# An antibody Fv against a Nitrosomonas prophage regulatory protein

A tyrosine on a short loop between helices is the lone aromatic residue at this site on a prophage regulatory protein from Nitrosomonas. Around it lie small hydrophobic residues and several charged side chains. All structures and binding changes described here came from computational modelling, and none was measured.

Target sequence: MQEISFKKKPAVLEQTSFSHANLYLRIRKGKFPHPVKIGSSSVWIDSEVNTVCRAMAAGYTDDQLKELVAKLEADRKNVVQ

Starting Fv: VH: QVQLVQSGAEVKKPGSSVKVSCKASGGIFRNYLFSWVRQAPGQGLEWMGWIMLKFRLSNYAQKFQGRVIITADESSNTAYMELNSLKSEDTAVYYCAKKKPYSEEEPLTDEELQKPIWGQGTMVTVSS VL: DIVLTQTPLSLPVSLGDQASISCRSSQSPSFLSRFVFYHWYLQKPGQSPKLLIYKTSNRVSGVPDRFSGSGSGTDFTLKISRVEAEDLGVYFCSQTDLNLSITFGAGTKLELK

Numbering is sequential along each chain. Antibody residues are marked VH or VL, and all others belong to the target.

## The Tyr60 loop and the Asn50 helix

Trial 1 changed VL Phe35 to Thr and VL Lys55 to His. The phenylalanine, in CDR-L1, lay against Tyr60, Gln64, Glu67 and Leu68 and made a backbone hydrogen bond to Tyr60, while the lysine only grazed Gly59. The pair was predicted to destabilize the complex. No reliable pose emerged, though losing the ring is a plausible cause.

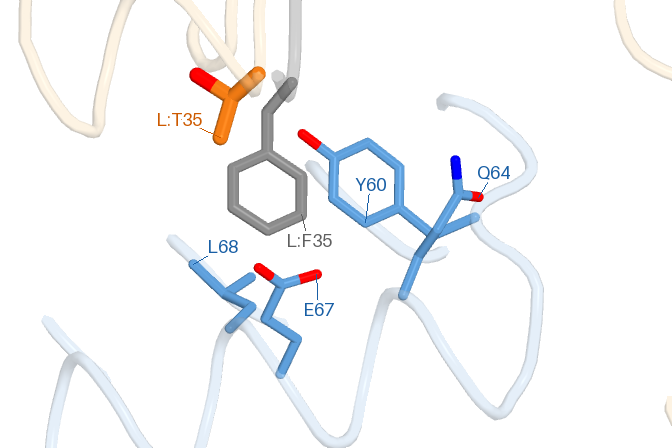
VL Phe35 to Thr near Tyr60, Gln64, Glu67 and Leu68, with the old side chain gray, the new one orange and target residues blue. Dashes in these pictures mark polar contacts in a single prediction; some don't hold up in repeat predictions, and the text doesn't count them.

Trial 2 changed VH Leu57 to Ser in CDR-H2, where the leucine rested on Asn50. This was expected to give a weaker binder. Serine made no lasting contact, and although new contacts formed elsewhere, VH Met52 left Ala57 and VH Phe55 left Gln15 and Thr16. Leucine probably helped seat the whole loop.

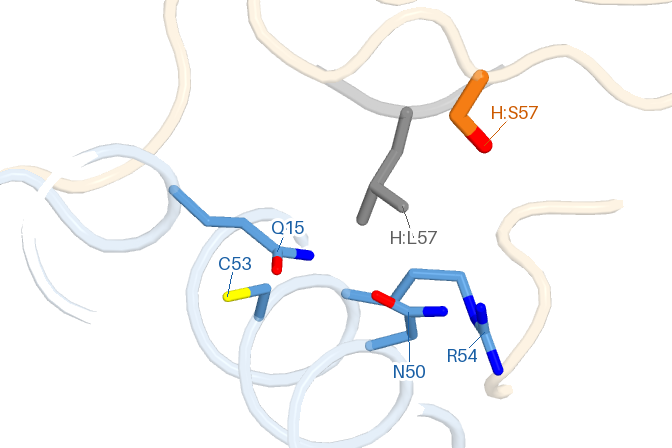
VH Leu57 to Ser, with Gln15, Asn50, Cys53 and Arg54.

Trial 3 changed the same VH Leu57 to Tyr, along with VL Asn99 to Ser, replacing a hydrogen-bond partner of Arg54. The calculation disfavored the combination. The pose was too uncertain to distinguish crowding by tyrosine from loss of that bond.

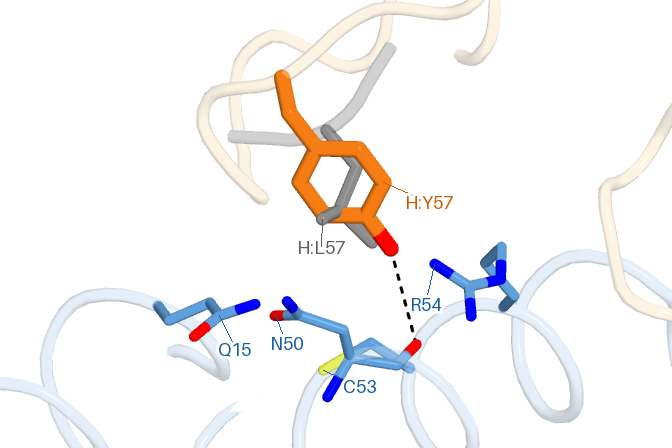
VH Leu57 to Tyr, with Gln15, Asn50, Cys53 and Arg54.

Trial 4 combined VH Tyr102 to His, at a CDR-H3 contact with Met56, and VL Phe35 to Val, beside Tyr60. Together they were expected to reduce affinity. Histidine hardly reached Met56, valine kept only the Tyr60 contacts, and VL Arg34 stopped packing against Glu67. Either smaller side chain could have left a gap.

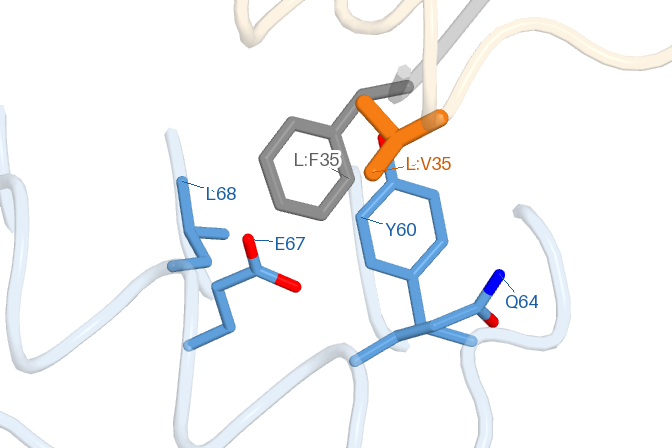
VL Phe35 to Val, with Tyr60, Gln64, Glu67 and Leu68.

Trial 5 changed only VH Leu57 to Thr, at the Asn50 contact. It was expected to hurt badly. Without a dependable pose, contacts offered no explanation, but the Ser, Tyr and Thr variants together suggested a need for leucine's size and nonpolar shape.

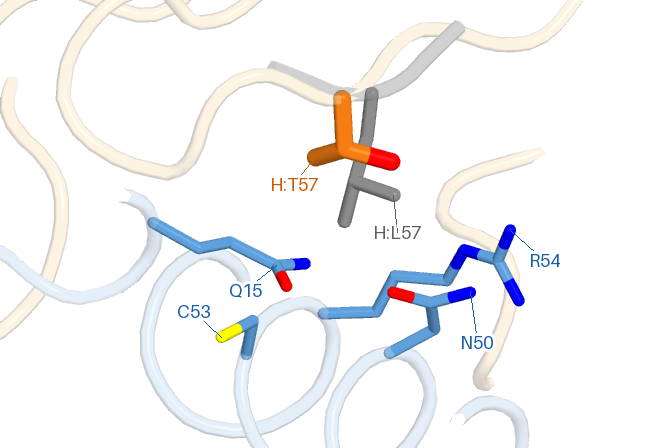
VH Leu57 to Thr, with Gln15, Asn50, Cys53 and Arg54.

## Around Arg26, Arg54 and Met56

Trial 6 changed VH Lys99 to Arg and VH Glu104 to Asp. The lysine had no consistent contact, and the glutamate formed a salt bridge with Arg26. Predicted affinity was essentially unchanged, so neither change was kept. Aspartate preserved the bridge and hydrogen-bonded to Asn22, arginine bonded to the Ala57 backbone, and VH Tyr102 bonded to Arg26. Packing lost at Glu67 and Arg54 may have offset these gains.

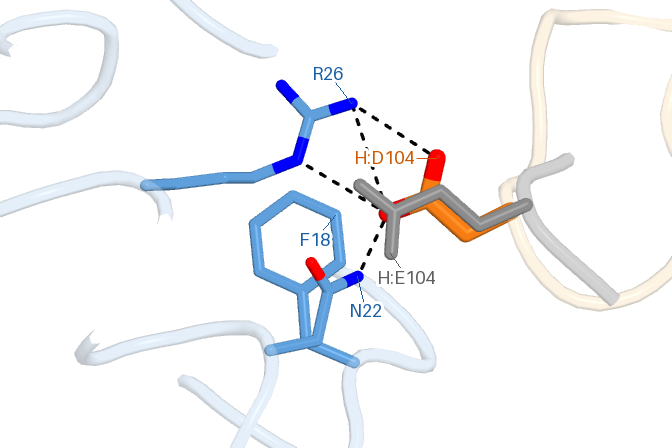
VH Glu104 to Asp near Phe18, Asn22 and Arg26, with the old binder laid onto the new pose.

Trial 7 changed VL Leu100 to Pro in CDR-L3, where leucine covered Arg54 and Ala58. The model predicted a weaker binder. Proline retained only Ala58, and contacts shifted in both chains. Its short ring probably could not cover the nonpolar stem of Arg54 as leucine had.

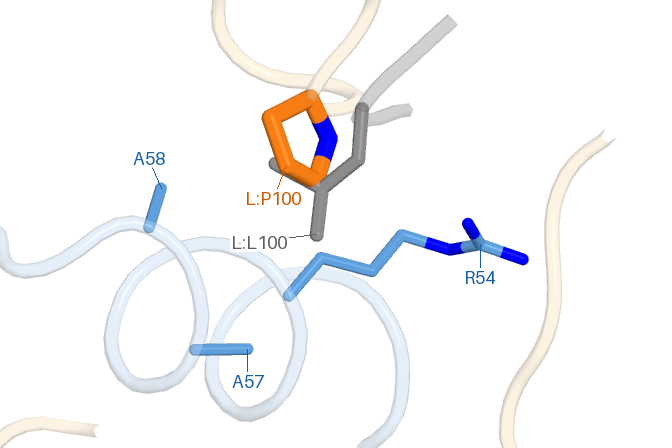
VL Leu100 to Pro, with Arg54, Ala57 and Ala58.

Trial 8 changed VH Ser58 to Thr and VH Tyr102 to Ala. The serine had no regular target contact, while the tyrosine leaned on Met56. The calculation favored this pair, which became the best design so far. Threonine also stayed clear of the target, but alanine made a backbone-to-backbone hydrogen bond with Ala57. Hydrogen bonds from VH Gln114 to Ala58 and VL Phe35 to Tyr60 disappeared. Removing the ring may have let CDR-H3 settle closer, although neither change was tested alone.

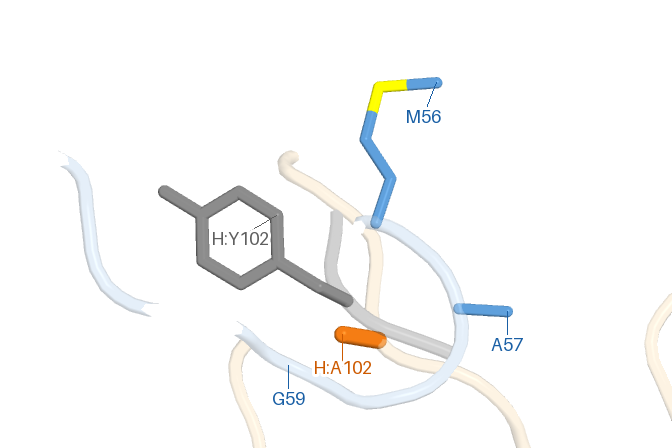
VH Tyr102 to Ala, with Met56, Ala57 and Gly59.

## The Glu67 and Glu14 flanks

Trial 9 changed VL Phe35 to Arg, replacing the ring that still touched Tyr60, Gln64, Glu67 and Leu68. This was predicted to destabilize the complex. Arginine gained a salt bridge to Glu67 and a hydrogen bond to the Gln64 backbone but lost Leu68, while VL Arg34 and VL Leu100 also lost packing. Exposed polar bonds apparently could not replace hydrophobic coverage.

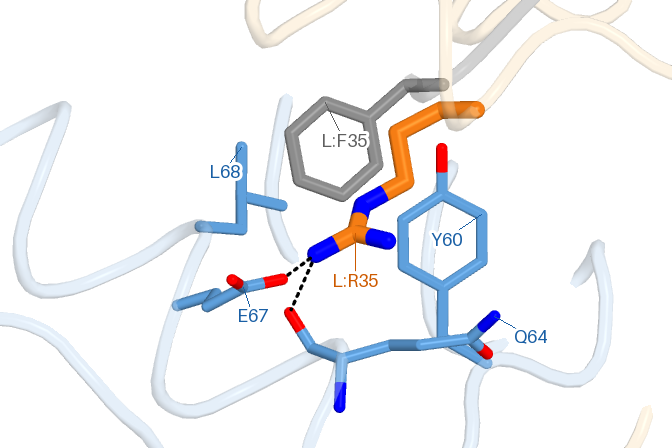
VL Phe35 to Arg, with Tyr60, Gln64, Glu67 and Leu68.

Trial 10 changed VL Phe31 to Gln and VL Leu100 to Arg. The former had lain across Glu67 and Lys71, the latter against Arg54. A much weaker binder was expected. Glutamine held no stable contact, while arginine touched Arg54 and Ala58. The missing aromatic surface and the adjacent positive charges could both have contributed.

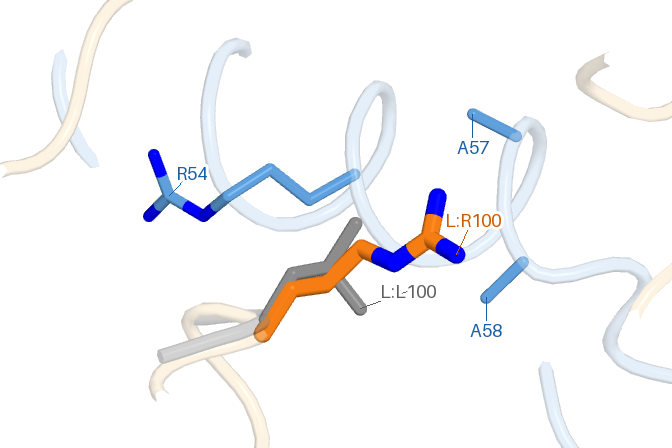
VL Leu100 to Arg, with Arg54, Ala57 and Ala58.

Trial 11 changed VH Arg56 to His, at a residue that packed against Glu14 and formed a salt bridge with it. The calculation was about neutral, and arginine stayed. Histidine merely brushed Glu14 and Gln15, suggesting that the bridge was worth little, perhaps because water competed for both charges.

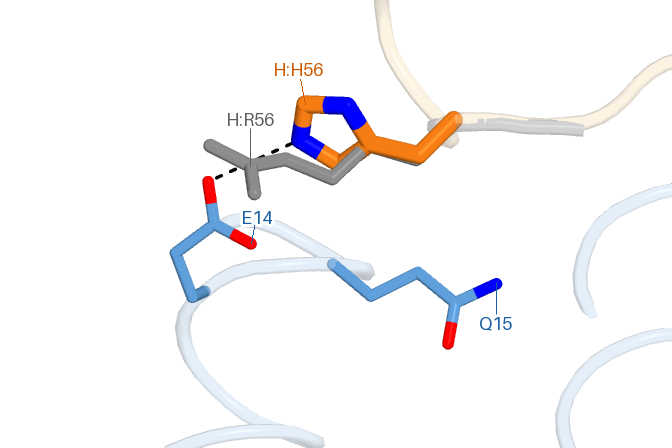
VH Arg56 to His, with Glu14 and Gln15.

## The helix end at Ala57 and the neighboring surface

Trial 12 changed VH Ala102 to Tyr and VH Pro107 to Val. Alanine held the backbone bond to Ala57, whereas proline had no persistent contact. The pair was expected to hurt. Tyrosine returned to Met56 without that bond, and valine remained off the target. This fitted a preference for a small residue at VH position 102, though valine could also have altered the loop.

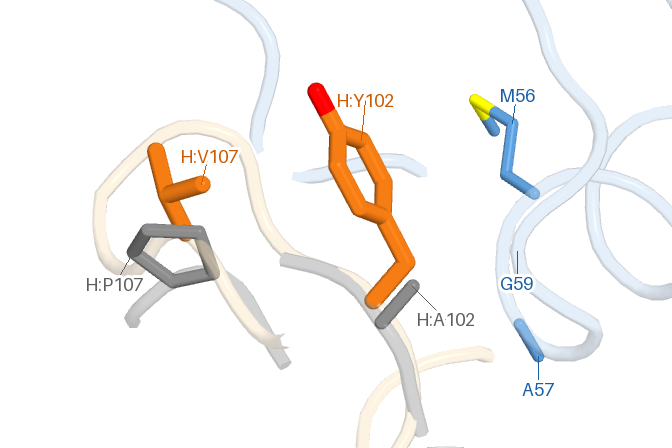
VH Ala102 to Tyr and VH Pro107 to Val, with Met56, Ala57 and Gly59.

Trial 13 changed VH Ala102 to Glu alone, again at the backbone bond to Ala57. Affinity was expected to fall sharply. Glutamate scarcely touched Met56, the bond vanished, and VH Phe55 lost Ala57 while gaining packing on Gln15. Like tyrosine and histidine, glutamate was probably too large for a close approach, and its charge found no partner.

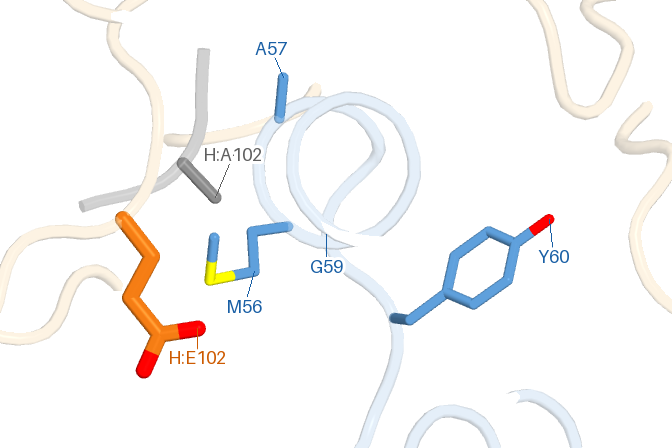
VH Ala102 to Glu, with Met56, Ala57, Gly59 and Tyr60.

Trial 14 changed VL Arg34 to Leu and VL Phe35 to Ile. Arginine had packed and paired with Glu67, next to the ring spanning Tyr60 to Leu68. The calculation strongly disfavored the result. Leucine only skimmed Gln64 and Glu67, isoleucine engaged Tyr60 alone, and VL Phe31 lost Glu67. The loss of the salt bridge and of the ring's reach probably loosened CDR-L1, in unknown proportions.

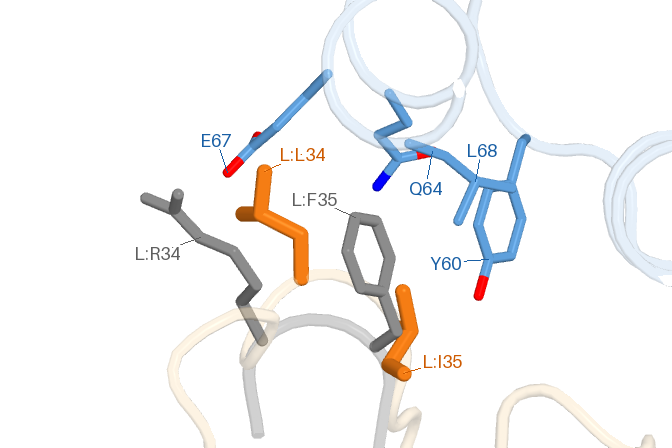
VL Phe35 to Ile and VL Arg34 to Leu, with Tyr60, Gln64, Glu67 and Leu68.

Trial 15 changed VH Pro101 to Val, where proline sat against Ala57. This was expected to enhance affinity greatly, and it became the best design so far. Valine touched the same residue, so the contacts did not explain the size of the gain. It may have fitted more snugly or relieved proline's constraint on the backbone.

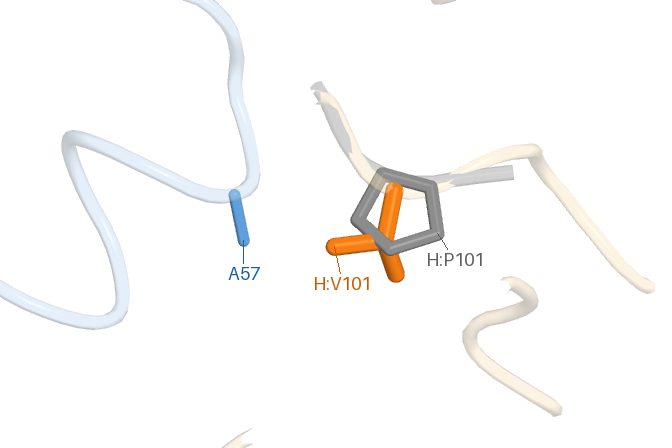
VH Pro101 to Val, with Ala57.

Trial 16 changed VH Met52 to Lys, at another contact with Ala57. The change was predicted to destabilize the complex severely. No trustworthy pose was found, but placing a charge against alanine's methyl group would plausibly cost hydration with little in return.

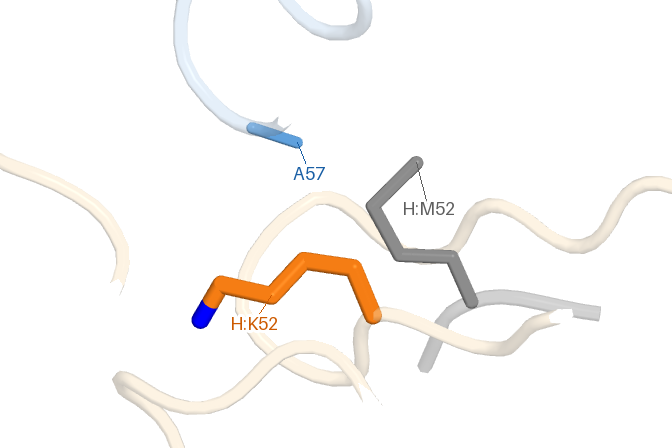
VH Met52 to Lys, with Ala57.

## What the target wants

The best design overall came from trial 15 and carried three changes: VH Ser58 to Thr, VH Pro101 to Val and VH Tyr102 to Ala. It had a confidently modelled interface and was expected to be a much stronger binder than the start.

Final Fv: VH: QVQLVQSGAEVKKPGSSVKVSCKASGGIFRNYLFSWVRQAPGQGLEWMGWIMLKFRLTNYAQKFQGRVIITADESSNTAYMELNSLKSEDTAVYYCAKKKVASEEEPLTDEELQKPIWGQGTMVTVSS VL: DIVLTQTPLSLPVSLGDQASISCRSSQSPSFLSRFVFYHWYLQKPGQSPKLLIYKTSNRVSGVPDRFSGSGSGTDFTLKISRVEAEDLGVYFCSQTDLNLSITFGAGTKLELK

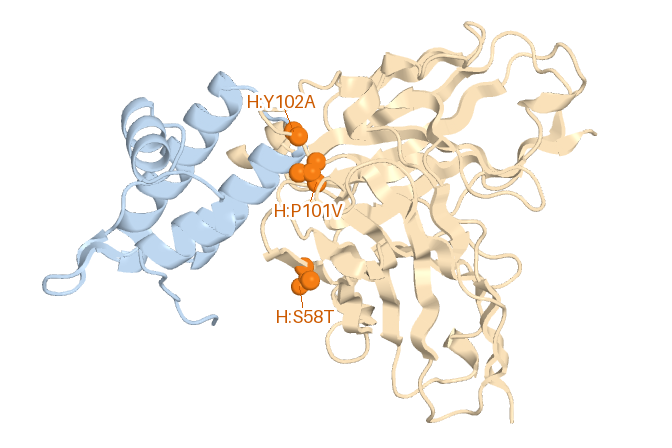
The whole final complex, with the target pale blue, the binder pale orange and side chains that differ from the start as orange spheres.

The predictions favored close, nonpolar packing around Ala57, supplied by VH Met52, VH Val101 and a small VH Ala102 whose backbone could bond to the target. They also favored keeping VH Leu57 on Asn50, VL Leu100 on Arg54 and the ring of VL Phe35 across Tyr60 and Leu68. VH Trp50, VH Phe55 and VL Leu98 added broad hydrophobic contact but were never varied.

Among polar contacts, the Glu14 salt bridge appeared dispensable, and either acid could pair with Arg26. VL Phe31, VL Arg34 and VL Asn99 were changed only within disfavored pairs, so keeping them is the cautious reading. The predictions argued against charges beside Ala57, bulk at VH position 102, and giving up hydrophobic coverage for extra polar bonds.